# Reshaping a Minibinder Surface for an IrrE N-terminal-like Domain

The target is the IrrE N-terminal-like domain-containing protein from Phyllobacteriaceae.

Target sequence: MSDLDKISSFLDEVPVNLEGALRALGLRVVTDANLDPDVSGHIRKVEPGRYEIASAGGEPVSRQRFTVAHELGHYILHRNLIGDGINDSTKYRTMRGSRLYNSRIDDVHERQANSFAANILMPEHTLRRDIGWYGTVEDAARAYNVSRSAMRWRLKNLGLYEDVDDPEEGHSARPRARVDL

Starting binder sequence: GEEVILLGMERLPSHAPELQSYLDKVRAGESEHSYVQDGDLVYLFIFDKAEPENPGRMFIFDVNKVEQ

Computed backbone of the complex, before any changes:
């Protein structure tokens, strides 16, 4: 049973049940952590086979959720590159804000972790099912508990942006033949 | 359910045209691609070079379910 199989049912909820997914993987998660000022989050190996994800306090919940999902992306996609990270990578990680940074993690890995986070926080299947329910990007962002910017990119990438209003960007949905999607 | 990630692949029965559109952008130098393989799963990422803040698209394939 893959890690994705273990978490799939939690991705059916709106907003996504990220905490349930992390528990199903046996991951320790510390939200509202007192991290260095330049650090939004980290993933670290606390002992063989055991990992901890932390997100900084003082950030909006939607930002902390994205940070946690980003670190989960490193766990799933890049586990062999994290190393233990505790001595040198703890100092190194703090220099790069919200991402787990060490000499093996590069910009491609960070983009992959961001793409992974977008996918699991804003699952395509629930968005396509429910898009007609939302009037605006803001409505959808609130429902998924993500930032408006993250939801805007997601809807554009899925070809759904034309189905919603986005007054902040001066964007109006295309006319719909039905209102009861 | 557990088909959420694989629904990205199943939703793609017209996916060959959609994926091909993204690959055409890669060939034109407008997008980049990369992948990560974890056992039988391949995570394919497509990024637009002009939009560094855009997370792009992620597709997941099971190597055992590709036509053989």
């Amino acid at each position: 049973m893959s890690d994705l199989d273990k978490i799939s049912s939690f991705l059916d909820e709106v907003p996504v049940n990220l905490e349930g997914a992390l528990r199903a993987l046996g991951l320790r998660v510390v939200t509202d952590a007192n991290l260095d000022p330049d650090v939004s989050g980290h993933i670290r190996k606390v002992e063989p086979g055991r990992y901890e994800i932390a997100s900084a306090g003082g950030e909006p919940v939607s930002r902390q959720r994205f940070t946690v999902a980003h670190e989960l992306g490193h766990y799933i996609l890049h586990r062999n590159l994290i190393g233990d990270g505790i001595n040198d990578s703890t100092k190194y990680r703090t220099m790069r804000g919200s991402r787990l940074y060490n000499s093996r993690i590069d910009d491609v890995h960070e983009r992959q972790a961001n793409s992974f986070a977008a996918n699991i926080l804003m699952p395509e299947h629930t968005l396509r099912r429910d898009i007609g329910w939302y009037g605006t990007v803001e409505d959808a962002a609130r429902a998924y508990n993500v930032s408006r910017s993250a939801m805007r990119w997601r809807l554009k990438n899925l070809g759904l942006y034309e189905d919603v209003d986005d007054p902040e960007e001066g964007h109006s949905a295309r006319p719909r033949a039905r209102v009861d999607l | 359910g557990e088909e959420v990630i694989l629904l990205g692949m199943e939703r793609l029965p017209s996916h060959a045209p959609e994926l091909q559109s993204y690959l055409d952008k890669v060939r034109a130098g407008e997008s980049e691609h990369s992948y990560v393989q974890d056992g039988d799963l391949v995570y394919l990422f497509i990024f637009d070079k002009a939009e560094p803040e855009n997370p792009g698209r992620m597709f997941i394939f099971d190597v055992n379910k590709v036509e053989q």

Every structure and every binding effect described here is computed from models, not measured in an experiment.

## H to K at position 15, S to Y at position 31

The first design changes two binder residues of the starting sequence. H15 sits on helix 2 and S31 on strand 1, and neither holds a lasting contact with the target. The mutations put a positively charged lysine on the helix and a large aromatic tyrosine on the strand.

Predicted affinity is higher, and both mutations carry forward as the new baseline. Neither new side chain settles against the target in this model. The one new contact is nearby, where binder E32 forms a salt bridge with target R111. The contacts don't clearly explain the gain, and the two mutations can't be separated.

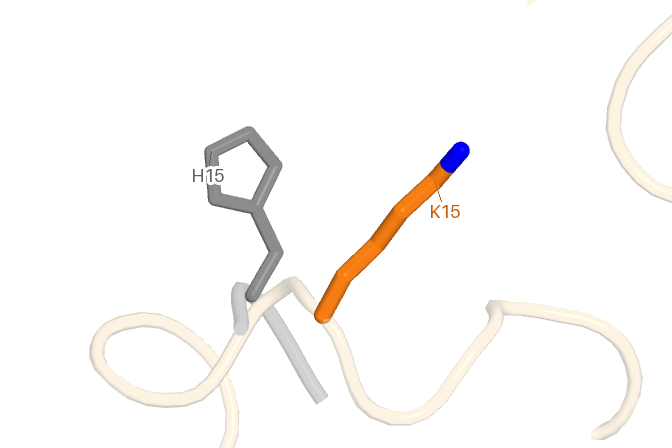
H to K at position 15, with the old side chain in gray and the new one in orange; no target residue (these would be blue) is close enough to be drawn. Dashes in these pictures mark polar contacts in a single prediction; only those that persist from model to model count as bonds in the text.

## V to F at position 36, Y to E at position 43

Both positions face target L77, V36 from strand 1 and Y43 from strand 2. The mutations enlarge one nonpolar side chain and replace an aromatic ring with an acid.

Predicted affinity drops sharply, so the baseline stands. F36 and E43 both still lie against L77, which means the list of contacts alone misses the problem. A likely reason is the negative charge of E43, which is poorly suited to a nonpolar leucine, though the larger F36 may contribute.

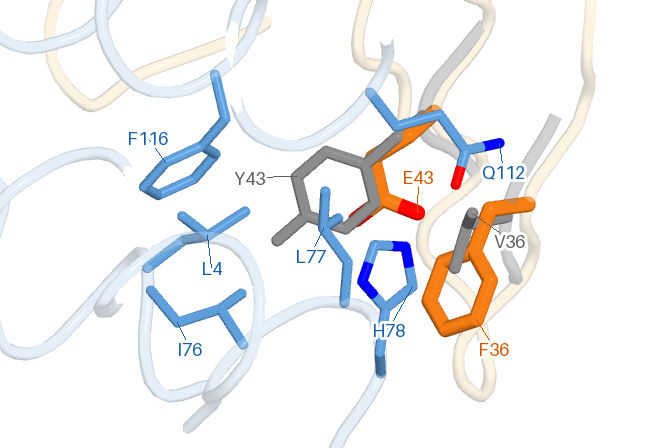
V to F at position 36 and Y to E at position 43, near target L4, I76, L77 and Q112.

## F to L at position 45, F to H at position 47

These neighbors on strand 2 both present aromatic rings to the target. F45 covers L77, Q112 and S115, while F47 rests on R111 and S115. The design swaps in a smaller nonpolar leucine and a more polar histidine ring.

Predicted affinity is essentially unchanged, and the baseline is kept. L45 gives up L77 but reaches R111 while holding Q112 and S115; H47 keeps only R111. The salt bridge from E32 to R111 also disappears. Perhaps enough contact remains across this patch to offset what is lost.

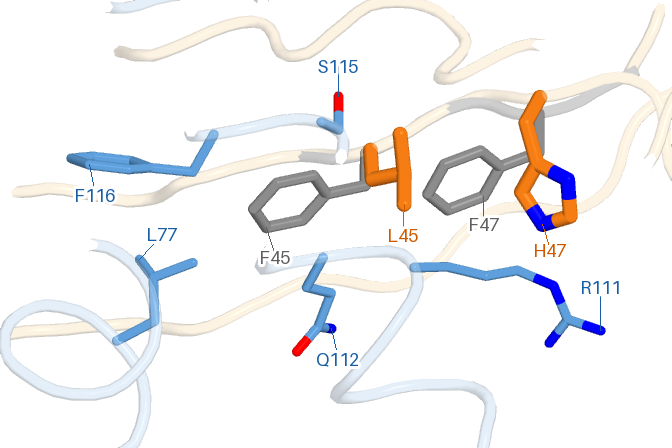
F to L at position 45 and F to H at position 47, near target L77, R111, Q112 and S115.

## E to A at position 32, E to L at position 53

On strand 1, E32 forms its salt bridge with target R111. In the loop after strand 2, E53 only grazes W153. The mutations remove both negative charges.

The model predicts no real change in affinity, and the baseline remains. A32 reaches nothing on the target, and L53 touches W153 as lightly as before. The salt bridge therefore seems to add little here, perhaps because R111 is still covered by F47.

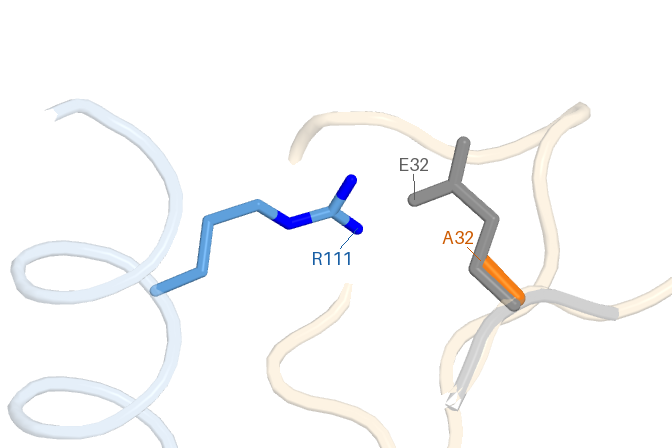
E to A at position 32, near target R111.

## E to R at position 32, F to W at position 47

This design returns to two baseline residues that meet R111: E32 through charge and F47 through its ring, which also lies on S115. Here E32 becomes positively charged, and F47 gains a larger aromatic system.

Again, predicted affinity holds about level, and neither mutation is carried forward. R32 makes no lasting contact, while W47 stays on R111 but leaves S115. The backbones of P52 and N54 gain hydrogen bonds to R111, which may compensate for the lost salt bridge.

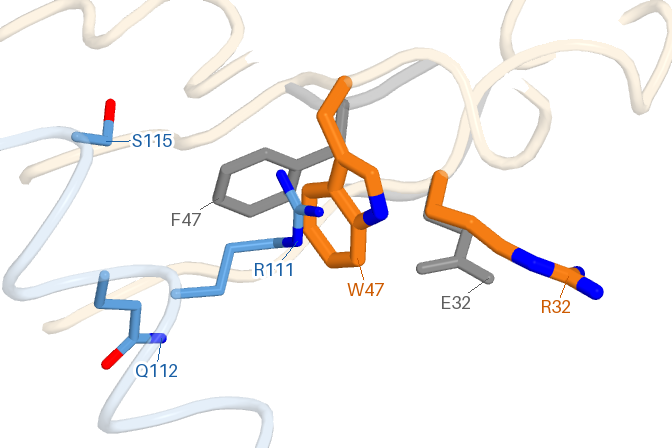
E to R at position 32 and F to W at position 47, near target R111, Q112 and S115.

## Y to M at position 43, R to M at position 57

Y43 lies against L77. R57, on strand 3, does more: it forms a salt bridge with E124, its side chain hydrogen-bonds to the backbone of N157, and it covers N157 and L158. It also sits near the like charges of R128 and R154. Both residues become methionine, which is flexible and nonpolar.

Together, the mutations are expected to hurt binding, and the baseline is unchanged. M43 keeps L77, and M57 still covers N157 and L158, but the salt bridge and hydrogen bond at position 57 are gone. So is a salt bridge from binder E18 to R128. Losing the charge that pairs with E124 is a plausible cause, although M43 can't be excluded.

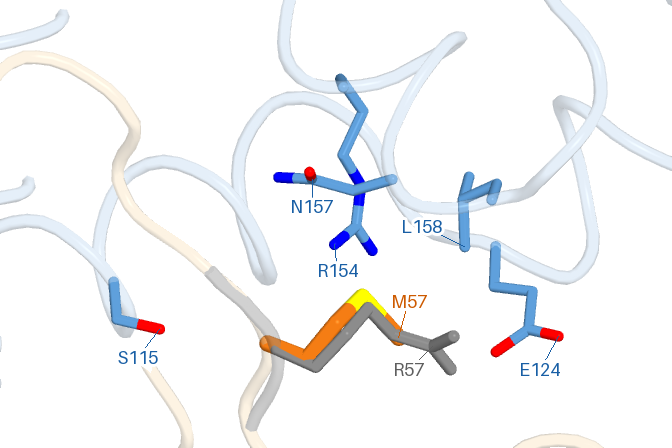
R to M at position 57, near target E124, R154, N157 and L158.

## Y to F at position 43, N to E at position 54

The first mutation removes only the hydroxyl from the ring beside L77. The second is in the loop, where N54 rests on W153 and hydrogen-bonds to N157; glutamate is longer and negatively charged.

Predicted affinity decreases, leaving the baseline in place. F43 holds L77 and adds I76. E54 stays on W153 and forms a hydrogen bond there, but loses the one to N157. Nearby, G56 loses its backbone hydrogen bond to N157, and E51 leaves W153. The disturbed loop offers a reasonable explanation, but this design doesn't isolate it.

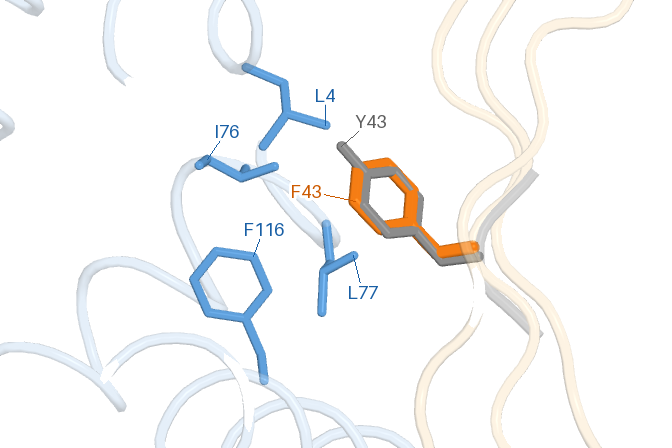
Y to F at position 43, near target L4, I76, L77 and F116.

## F to Y at position 45, G to A at position 56

F45 covers L77, Q112 and S115. G56, in the loop, uses its backbone to hydrogen-bond to N157. The mutations add a hydroxyl to the ring and a methyl group to the glycine.

This pair is expected to hurt badly, and the baseline is retained. Y45 trades L77 for R111, and A56 keeps its hydrogen bond. F47 also loses S115. These contacts don't account for so large a drop, since L45 touched the same three target residues without a penalty. Alanine is less flexible than glycine, which may strain the loop, but the hydroxyl at position 45 is equally open to suspicion.

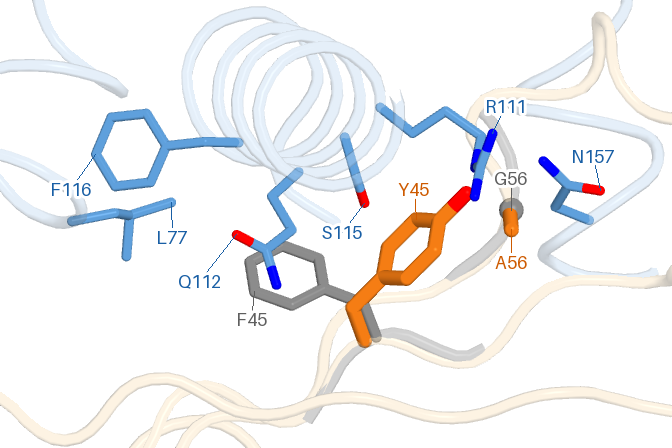
F to Y at position 45 and G to A at position 56, near target L77, R111, Q112, S115 and N157.

## F to R at position 45, F to L at position 47

Both aromatic residues on strand 2 change again. F45, on L77, Q112 and S115, becomes a long, positively charged arginine; F47, on R111 and S115, becomes leucine.

Predicted affinity is lower, and the baseline does not move. R45 lies on R111, Q112 and S115 and hydrogen-bonds to the backbone of R111, but L47 loses the target altogether. Y43 adds I76, and M58 adds S115. Placing R45 beside R111 brings two positive charges together, a likely cost that the new hydrogen bond may not repay.

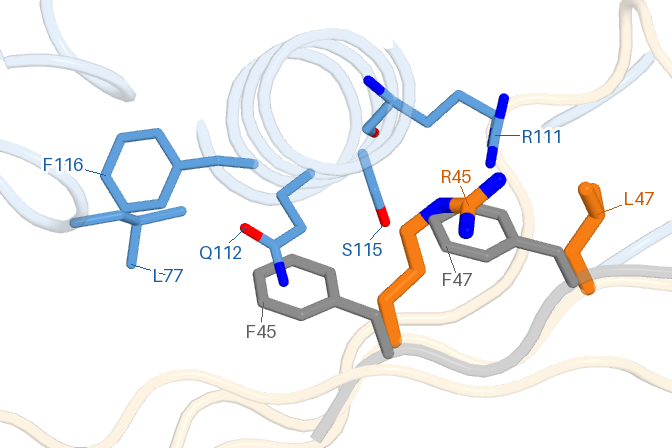
F to R at position 45 and F to L at position 47, near target L77, R111, Q112 and S115.

## S to V at position 34, F to D at position 45

S34, on strand 1, hydrogen-bonds to Q112, and F45 covers L77, Q112 and S115. One mutation exchanges a small polar side chain for a nonpolar one; the other replaces a large ring with a short acid.

Predicted affinity falls, and the baseline persists. V34 now touches V108 and Q112, while D45 keeps only a hydrogen bond to S115. The whole binder shifts, gaining some contacts and losing others, including the salt bridge from E32 to R111. D45 probably fills too little of the space left by the phenylalanine, though the loss of S34 may matter too.

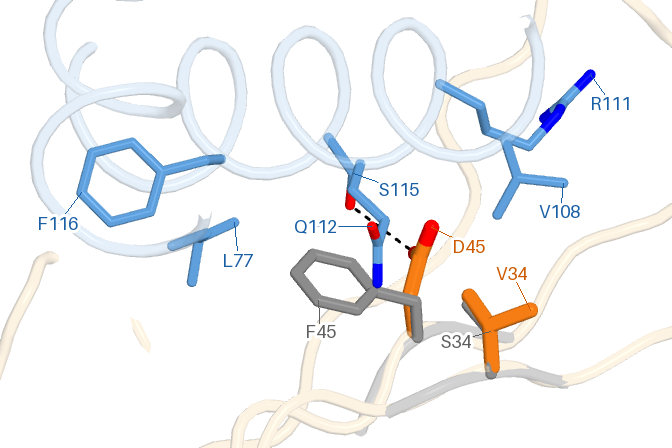
S to V at position 34 and F to D at position 45, near target L77, V108, R111, Q112 and S115.

## G to A at position 8, Y to F at position 43

G8 is on helix 1, away from any lasting target contact. Y43 lies against L77. The design adds a methyl group to the first and removes the hydroxyl from the second.

Predicted affinity increases, and both mutations join the baseline. A8 still has no target contact, whereas F43 now reaches L4, I76 and L77. Elsewhere, E18 loses its salt bridge with R128 and Y22 its hydrogen bond to the backbone of N157. The wider nonpolar contact around F43 may outweigh those losses, but A8 could also contribute.

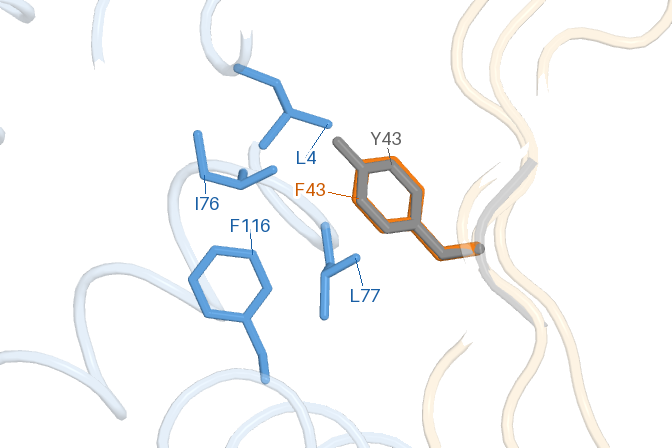
Y to F at position 43, near target L4, I76, L77 and F116.

## P to Q at position 52, M to L at position 58

P52, in the loop, makes slight contact with R111. M58, on strand 3, lies against F116 and N119. The mutations make the loop residue polar and exchange one nonpolar side chain for another.

Predicted affinity stays about the same, so the updated baseline is kept. Q52 remains at the edge of R111, and L58 covers both F116 and N119. The backbone of E51 also gains a hydrogen bond to R111. Leucine's similar size and nonpolar character probably explain why it serves at position 58.

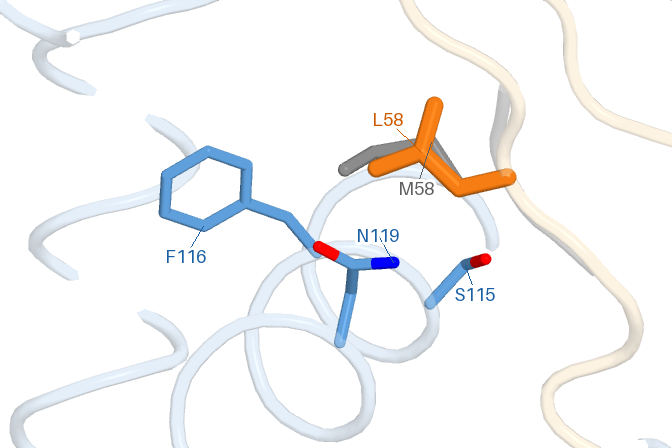
M to L at position 58, near target S115, F116 and N119.

## L to S at position 41, F to L at position 47

L41, on strand 2, brushes L4, while F47 rests on R111 and S115. Serine is smaller and polar; leucine is nonpolar but lacks the aromatic ring.

No meaningful change in affinity is predicted, and the baseline stays. S41 loses its slight contact, and L47 keeps R111 but not S115. The nonpolar contact left at position 47 may be sufficient.

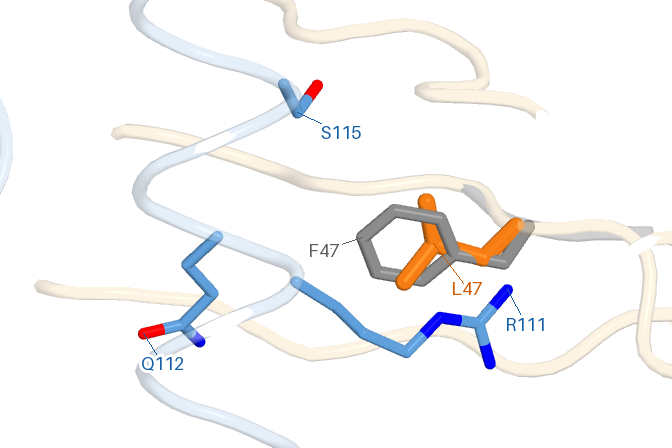
F to L at position 47, near target R111, Q112 and S115.

## P to A at position 17, F to Y at position 43

P17 lies on helix 2 without a lasting target contact. F43 covers L4, I76 and L77. This design replaces the proline with alanine and restores the tyrosine hydroxyl.

Predicted affinity is nearly level with the baseline, which is not replaced. A17 remains clear of the target, and Y43 touches the same three residues as F43. The shared aromatic ring probably matters more here than the hydroxyl.

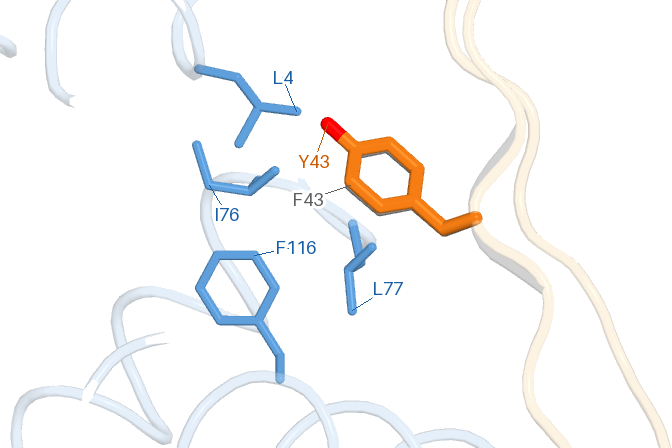
F to Y at position 43, near target L4, I76 and L77.

## D to T at position 48, E to F at position 51

D48, at the end of strand 2, lightly touches R111, and E51 lies against W153 from the loop. Both mutations remove a negative charge, and the second adds an aromatic ring.

The result is a predicted affinity close to the baseline's, and neither mutation is adopted. T48 gains a backbone hydrogen bond to R111, F51 stays on W153, and E53 joins it there. Position 51 seems to accept either side chain, perhaps because both can cover the tryptophan.

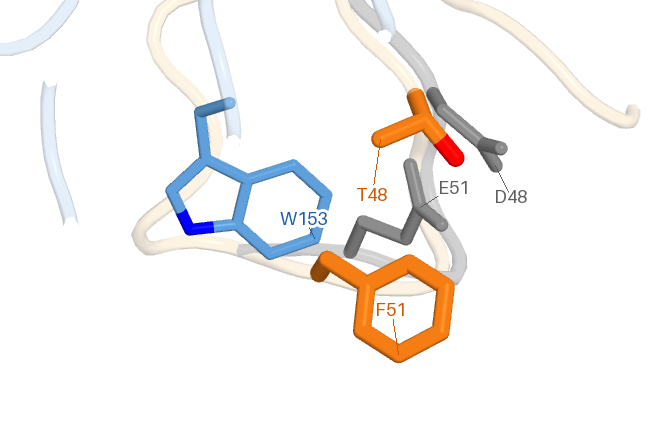
D to T at position 48 and E to F at position 51, near target W153.

## The best design

The best design carries four mutations: G to A at position 8, H to K at position 15, S to Y at position 31 and Y to F at position 43. Its predicted affinity is far higher than that of the starting binder. In its final model, K15 forms a salt bridge with E124, though it also lies near the like charge of R128.

Final binder sequence: GEEVILLAMERLPSKAPELQSYLDKVRAGEYEHSYVQDGDLVFLFIFDKAEPENPGRMFIFDVNKVEQ

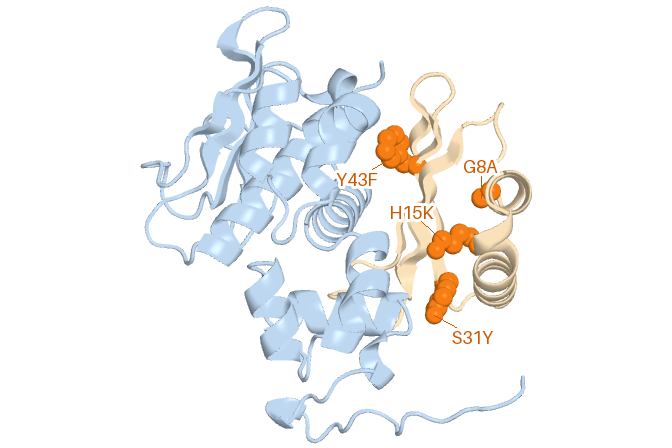
The whole final complex, with the target in pale blue, the binder in pale orange and the side chains that differ from the start as orange spheres.

## What this target wants from a binder

The predictions favor a nonpolar, largely aromatic strand 2. At position 43, phenylalanine or tyrosine suits L4, I76 and L77; glutamate and methionine appear only in weaker designs. At position 45, phenylalanine covers L77, Q112 and S115, and leucine is tolerated. Charge is best avoided there: arginine and aspartate both came with lower predicted affinity, though never alone. Position 47 is more forgiving, with histidine, tryptophan and leucine all accepted in at least one pairing.

Around this strand, position 58 needs a nonpolar side chain, methionine or leucine, for F116 and N119. Position 57 favors arginine, whose positive charge meets E124. In the loop, the predictions favor keeping N54 and G56 near N157, while position 51 can cover W153 with glutamate or phenylalanine. S34, which bonds to Q112, is also a sensible residue to keep. The evidence at positions 34, 54, 56 and 57 comes from paired mutations, so it is suggestive only.

A salt bridge to R111 from position 32 appears optional, since alanine and arginine there cost little. Lysine at position 15 is worth keeping, but its benefit has not been separated from that of Y31.